Scientist: The target is an N-acetyltransferase from Limosilactobacillus: MHYKYENNVLTVTNDQGEYVGELDYPAIPDYDNRYAIERVFVASTYRGTGVASDLVKTFVEHAKEEGWVIKLMCPYAVAQFKHHPEYQKVLLPEDRFPTTFTD

The starting nanobody, numbered sequentially along its chain, is: QVQLQESGGGLEQAGDSLRLSCAASGLTISTYNMGWFRQAPGKEREFVAYIISRGGNTYYTNSVKGRFTISRDNAKNTVYLQMNSLKPEDTAVYYCARDSTPLDDNSPGIDFYWGQGTQVTVSS

Co-folded model of the target and the binder:
Amino acid sequence: MHYKYENNVLTVTNDQGEYVGELDYPAIPDYDNRYAIERVFVASTYRGTGVASDLVKTFVEHAKEEGWVIKLMCPYAVAQFKHHPEYQKVLLPEDRFPTTFTD
Amino acid sequence: QVQLQESGGGLEQAGDSLRLSCAASGLTISTYNMGWFRQAPGKEREFVAYIISRGGNTYYTNSVKGRFTISRDNAKNTVYLQMNSLKPEDTAVYYCARDSTPLDDNSPGIDFYWGQGTQVTVSS
Repeated sequence: MHYKYENNVLTVTNDQGEYVGELDYPAIPDYDNRYAIERVFVASTYRGTGVASDLVKTFVEHAKEEGWVIKLMCPYAVAQFKHHPEYQKVLLPEDRFPTTFTD
Repeated sequence: QVQLQESGGGLEQAGDSLRLSCAASGLTISTYNMGWFRQAPGKEREFVAYIISRGGNTYYTNSVKGRFTISRDNAKNTVYLQMNSLKPEDTAVYYCARDSTPLDDNSPGIDFYWGQGTQVTVSS
């Protein structure tokens, strides 16, 4: 599987260069390095193979490396971040689950 | 001793400016994301401002955007919150906190390290 970042889309292709899926991450206006996860899509022949979860994981690792701050606007991404609490460090504190701040 | 110590809080009038400082001792802040939070009486603690260690970009909750500025001075191991155009709604205890960008599931840095707080009161 090969990942490519271009035009605010993370695309995954197989070893034959065929399209497998994508994660769309449009920029949020008025901030640098602030993006939404707006859409996670997997081609029907690759569904149920872990591609969607791998797209989110790959994107989160990249956001950590680049210092990107993410907003979740995709129900699949919300579910992934709830299941993987360690991903939430790339969210603004007010966007995390839970959003309550205690000692 | 390891701590974050906020200072600069006080009683202000609406429209005034105030600068908070957060000095770290026994810990380094230069490689960490840092934030300011506040807690008004009877309310839960809420996010105010955030500064990224990589690249230094800043982010704000909507109610303070354009009025408050977070900054850091790594040589002084200190984070600041410049608060302009203060409103009575800004009345709260303000907390500095150290966050992290850990890649490790078991990292101690997955939680905030909290300061002790400084009171800001804004009268109308």

Colleague: Every structure and binding effect here comes from computation rather than measurement.

Scientist: Take Y50W/N57Q/Y59F, in the binder's CDR2. Y50 lies against target L92 and P93 and hydrogen-bonds to R96. N57 grazes target D32 and N33, while Y59 contacts Y31, R34 and V69 and L92 and bonds to D32's backbone. Would this variant improve our starting design?

Colleague: Yes, it is a predicted improvement and becomes the template we build on. W50 and F59 keep the packing without those hydrogen bonds, and Q57 rests against target N33. Tryptophan's larger ring may cover L92 and P93 better, but the three substitutions share the credit.

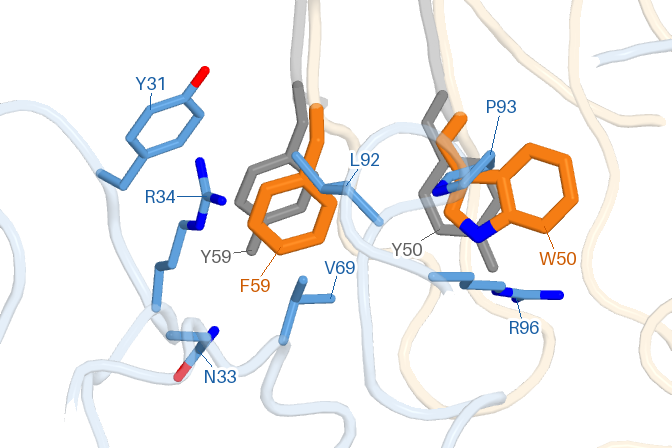
Y59F and Y50W near target Y31, V69, L92 and P93, with old side chains gray, new ones orange and target residues blue. Throughout, dashed lines are the polar contacts of just the one model drawn; some don't hold up in repeat predictions, and the text doesn't count them.

Scientist: F59Y restores the hydroxyl to the ring touching target Y31, R34, V69 and L92. Should it bind worse than the template?

Colleague: No, about the same is predicted, so F59 stays. Tyrosine meets the same residues without a hydrogen bond, suggesting that the ring matters more than the hydroxyl.

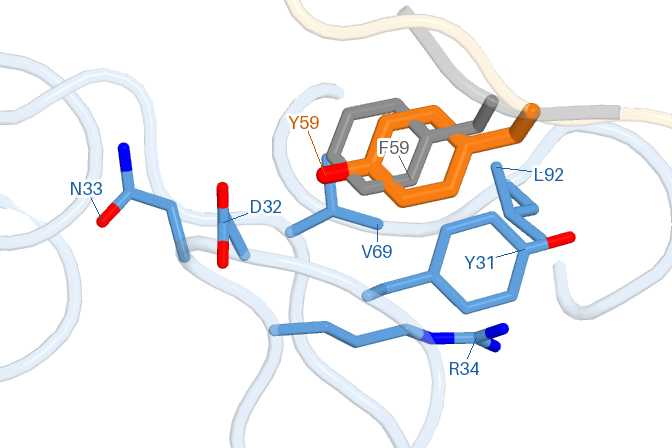
F59Y beside target Y31, R34, V69 and L92.

Scientist: G55 in CDR2 has no consistent target contact. Which direction does binding move with G55R?

Colleague: Predicted binding stays flat, and we keep glycine. Arginine forms a salt bridge with target E66 and bonds to the backbone of E65 and E66. The cost of immobilizing and dehydrating a long side chain may cancel that gain.

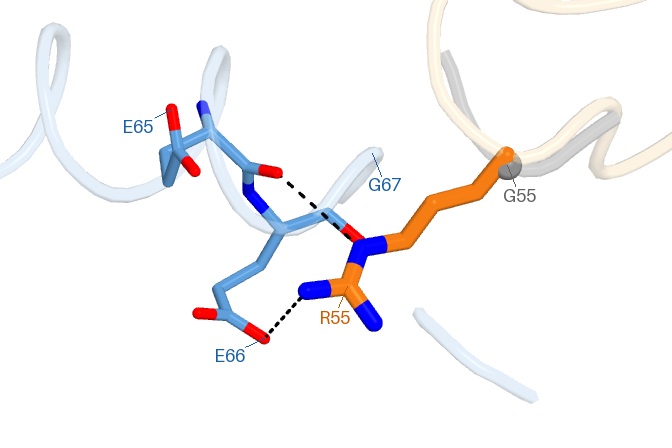
G55R with target E65, E66 and G67.

Scientist: Q57 leans on target N33. Does going back to asparagine with Q57N hurt binding?

Colleague: No, it is predicted to help, and this becomes the template. N57 now hydrogen-bonds to target N33 and the backbone of G67. Being a carbon shorter probably places its amide better between these loops.

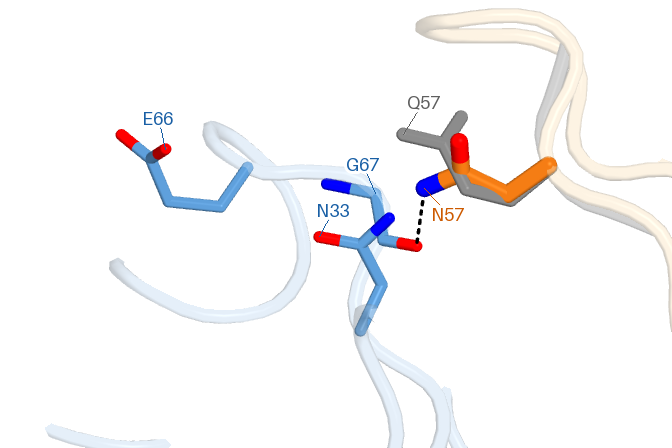
Q57N near target N33, E66 and G67.

Scientist: Consider F59Y/P102R/N106D. F59 covers the target's Y31 patch. In CDR3, P102's backbone bonds to target K89, and N106 skims K64 and E86. Would this improve on the template?

Colleague: No, a large setback is predicted. The binder docks differently, with Y59 at target T11, T13 and Y19, R102 grazing R39 and F41, and D106 free. F59Y was tolerated earlier, so I suspect the CDR3 changes, perhaps the loss of proline's rigidity.

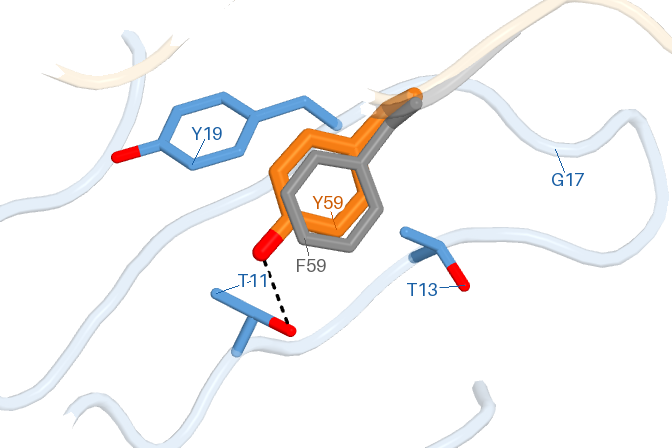
F59Y near target T11, T13 and Y19, with the old binder laid onto the new pose.

Scientist: In N57L/D105W/P108K, N57 starts out bonded to target N33 and G67, D105's backbone bonds to K89, and P108 rests on P85. Should this variant bind worse?

Colleague: Yes, far worse in the prediction. The binder shifts, putting L57 at target E6 and W105 at Y76 and A79, with K108 unengaged. Leucine cannot make the amide's hydrogen bonds, though either CDR3 substitution could also be responsible.

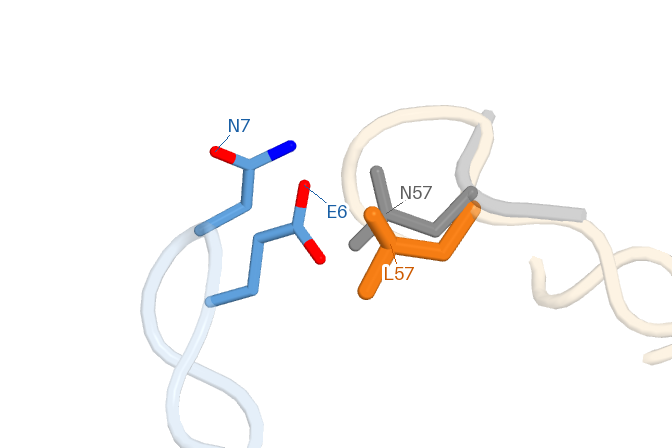
N57L near target E6 and N7, with the old binder laid onto the new pose.

Scientist: In CDR2, R54 bonds to target K64's backbone and touches E65, while T58 has no regular partner. D99 in CDR3 forms a salt bridge with target R96. Where does binding go with R54Q/T58I/D99V?

Colleague: Sharply downward, by prediction, and no reliable binding arrangement emerges. Valine cannot pair with R96, and glutamine removes a positive charge near acidic E65. Either could matter, and T58I isn't cleared.

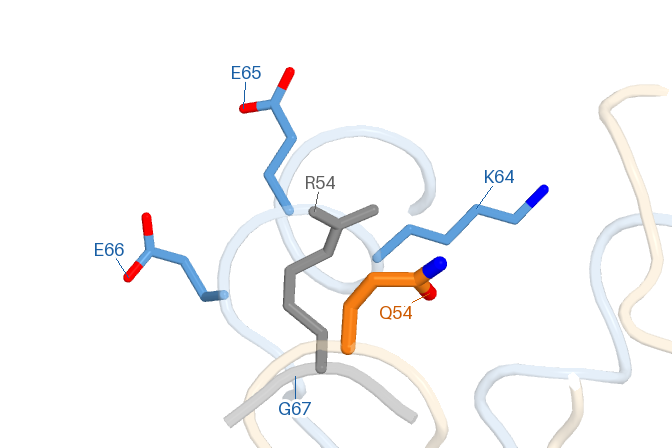
R54Q by target K64, E65 and E66, with the variant laid onto the earlier design's pose.

Scientist: W50 covers target L92 and P93, R54 meets K64 and E65, and F112 in CDR3 contacts P93, R96 and F101. Does W50F/R54K/F112L hurt?

Colleague: Yes, predicted binding suffers badly, with no dependable placement of the binder. Each substitution looks conservative, but two shrink side chains around target P93, which may leave it poorly covered. Their effects can't be separated from the lysine's.

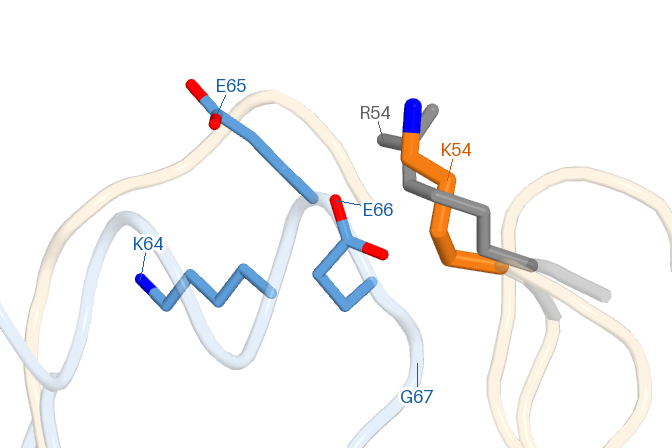
R54K by target K64, E65 and E66, with the variant laid onto the earlier design's pose.

Scientist: D99 pairs with target R96, S107 brushes E86 and K89, and P108 sits on P85. Would D99Q/S107G/P108D be an upgrade?

Colleague: No, it is predicted to be a major setback. In a different pose, Q99 bonds to target V42's backbone, G107 grazes Y76 and D108 finds no partner. Losing the salt bridge while loosening CDR3 could explain it.

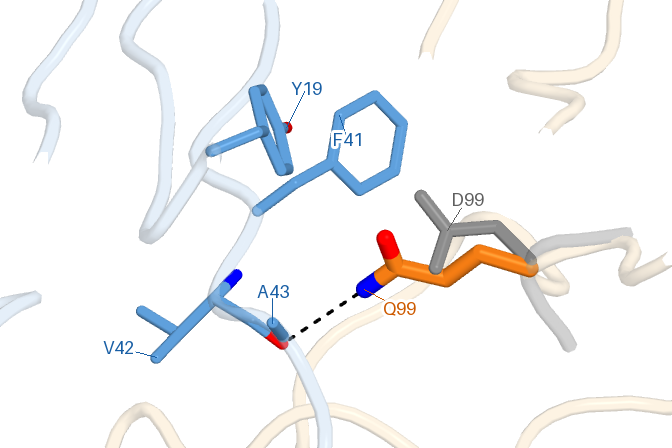
D99Q near target F41, V42 and A43, with the old binder laid onto the new pose.

Scientist: I110 in CDR3 nestles against target P85 and Q88. Should I110E bind worse than the template?

Colleague: Yes, weaker binding is expected. Glutamate leaves those residues and only brushes target T99, and the salt bridge between binder R45 and target D103 disappears. This helical surface seems to prefer a nonpolar partner.

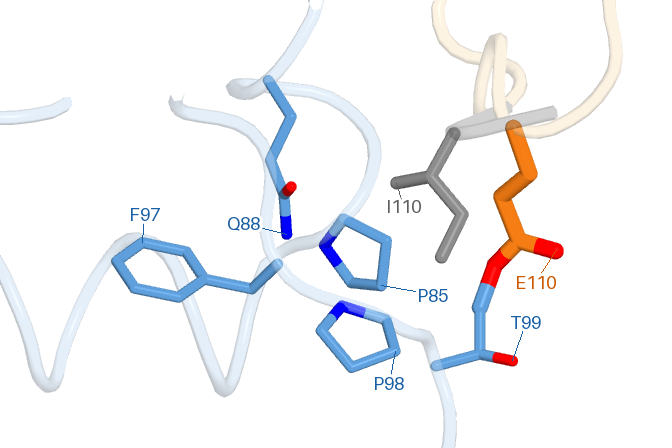
I110E with target P85, Q88 and T99.

Scientist: D99W alone puts a large aromatic where aspartate pairs with target R96. Which way does binding move?

Colleague: Steeply downward in the prediction, with no trustworthy docking. This isolates position 99, though the cause could be lost charge or added bulk.

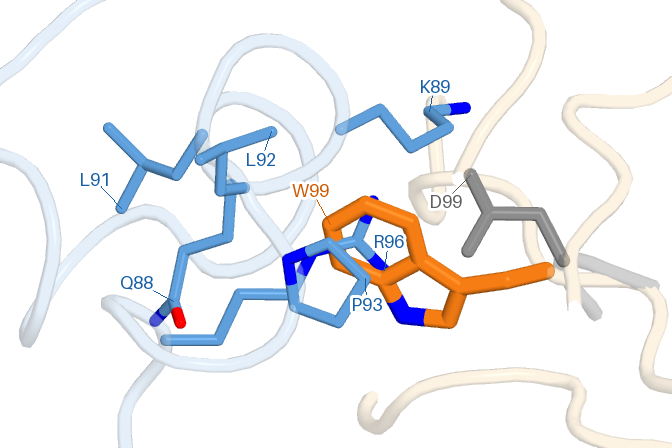
D99W near target K89, P93 and R96, with the variant laid onto the earlier design's pose.

Scientist: In CDR3, T101 and the backbone of D105 hydrogen-bond to target K89, and L103 touches K64. Does T101P/L103F/D105E hurt binding?

Colleague: Yes, severely, according to the prediction. The binder relocates, leaving P101 and F103 unengaged and E105 against target Y76. Proline removes threonine's hydroxyl and may reshape the loop around K89, but it isn't tested alone.

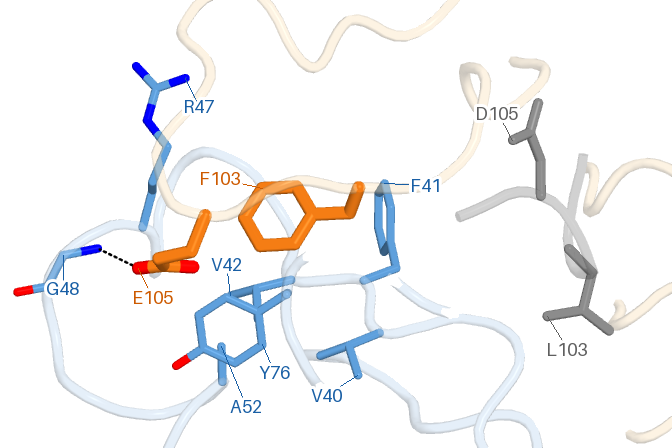
D105E and L103F with target F41, R47 and Y76, the old binder laid onto the new pose.

Scientist: W50 lies over target L92 and P93, T101 bonds to K89, and I110 meets P85 and Q88. Would switching to W50Y/T101G/I110L improve things?

Colleague: No, the predicted setback is large. The pose changes, with Y50 on target Y19, G101 skimming R39, F41 and R47, and L110's backbone bonded to S44. Position 101 again loses its hydroxyl, a plausible contributor among three changes.

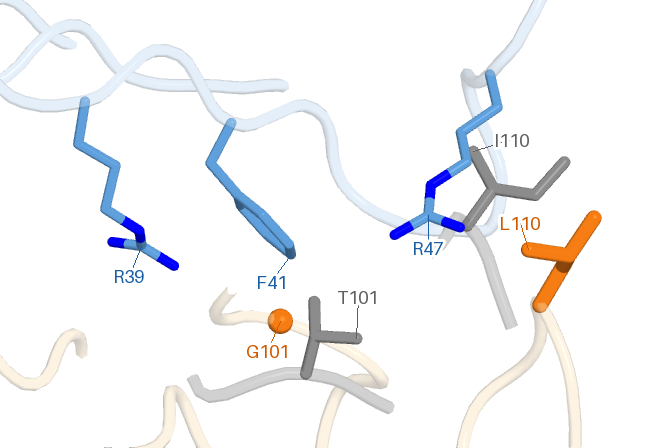
I110L and T101G with target R39, F41 and R47, the old binder laid onto the new pose.

Scientist: D104 in CDR3 only brushes target K64. Should D104P bind worse?

Colleague: Yes, it is predicted to be worse. Proline makes no lasting contact, binder N33 loses its bond to target K89's backbone, and binder P108 leaves P85. Those distant losses suggest that proline distorts the loop.

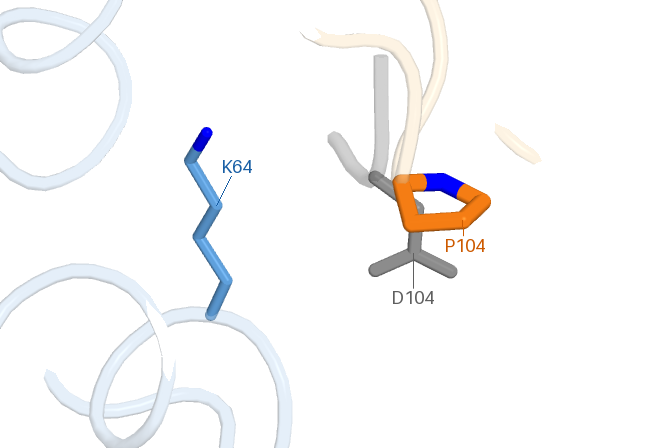
D104P beside target K64.

Scientist: D99S puts a small polar side chain in place of target R96's salt-bridge partner. Which direction does binding take?

Colleague: Far downward, as computed, and again no credible complex forms. With small serine faring like bulky tryptophan, and both variants carrying valine or glutamine dropping too, the missing negative charge is the likeliest explanation.

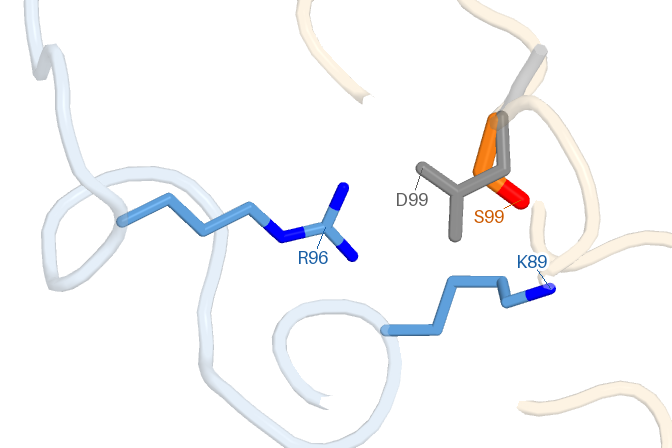
D99S near target K89 and R96, with the variant laid onto the earlier design's pose.

Scientist: W50 contacts target L92 and P93, F59 covers Y31, R34, V69 and L92, and D104 grazes K64. Does W50Y/F59Y/D104Y hurt?

Colleague: Yes, predicted binding falls a long way. The restored tyrosines regain their bonds to target R96 and D32's backbone, but Y104 has no steady partner, binder N57 leaves target N33, and binder N33 releases K89. Since F59Y alone was neutral earlier, I suspect W50Y, D104Y or both.

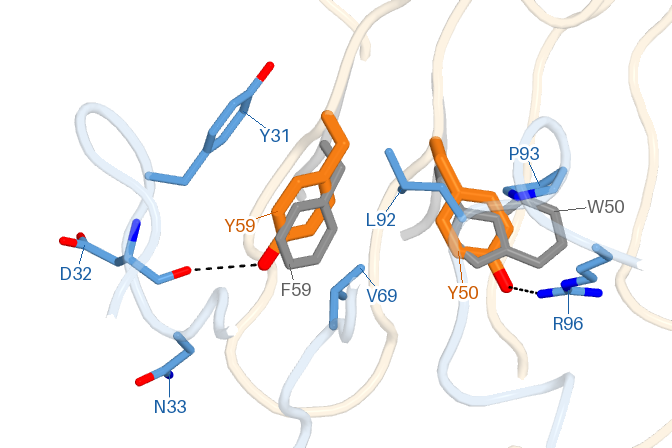
F59Y and W50Y with target Y31, D32, L92, P93 and R96.

Scientist: Which design comes out best overall?

Colleague: The template carrying Y50W/Y59F, with N57 restored. It is predicted to bind far better than the start, with moderate confidence in the modelled interface: QVQLQESGGGLEQAGDSLRLSCAASGLTISTYNMGWFRQAPGKEREFVAWIISRGGNTFYTNSVKGRFTISRDNAKNTVYLQMNSLKPEDTAVYYCARDSTPLDDNSPGIDFYWGQGTQVTVSS

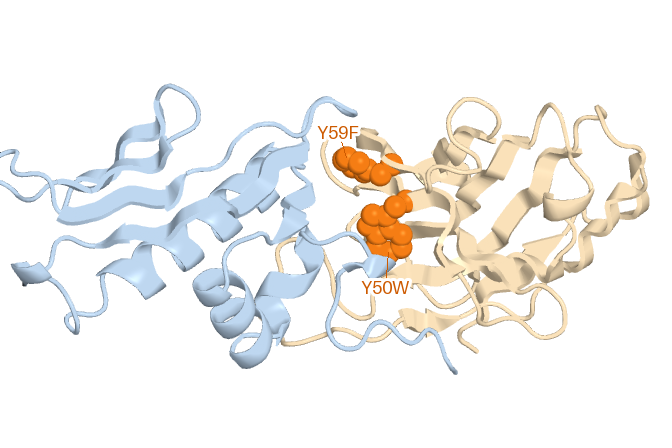
The final complex, target pale blue and binder pale orange, with side chains that differ from the start as orange spheres.

Scientist: What does this target want from a binder?

Colleague: The predictions favor aromatic cover over target L92, P93 and F101, supplied by binder W50 and F112 and framework F37, F47 and W114. They favor phenylalanine or tyrosine at binder 59 against target Y31 and V69, and a short amide at 57 for target N33 and G67. In CDR3, they favor aspartate at 99 facing target R96 and a nonpolar residue at 110 against P85. The best design also holds target K89 through binder N33, T101 and the CDR3 backbone, and pairs binder R45 with target D103.

Avoid removing the charge at 99, placing glutamate at 110 or proline at 104, and be wary of changing several contacting residues together. Extra polar contacts, as with arginine at 55, need not improve predicted binding.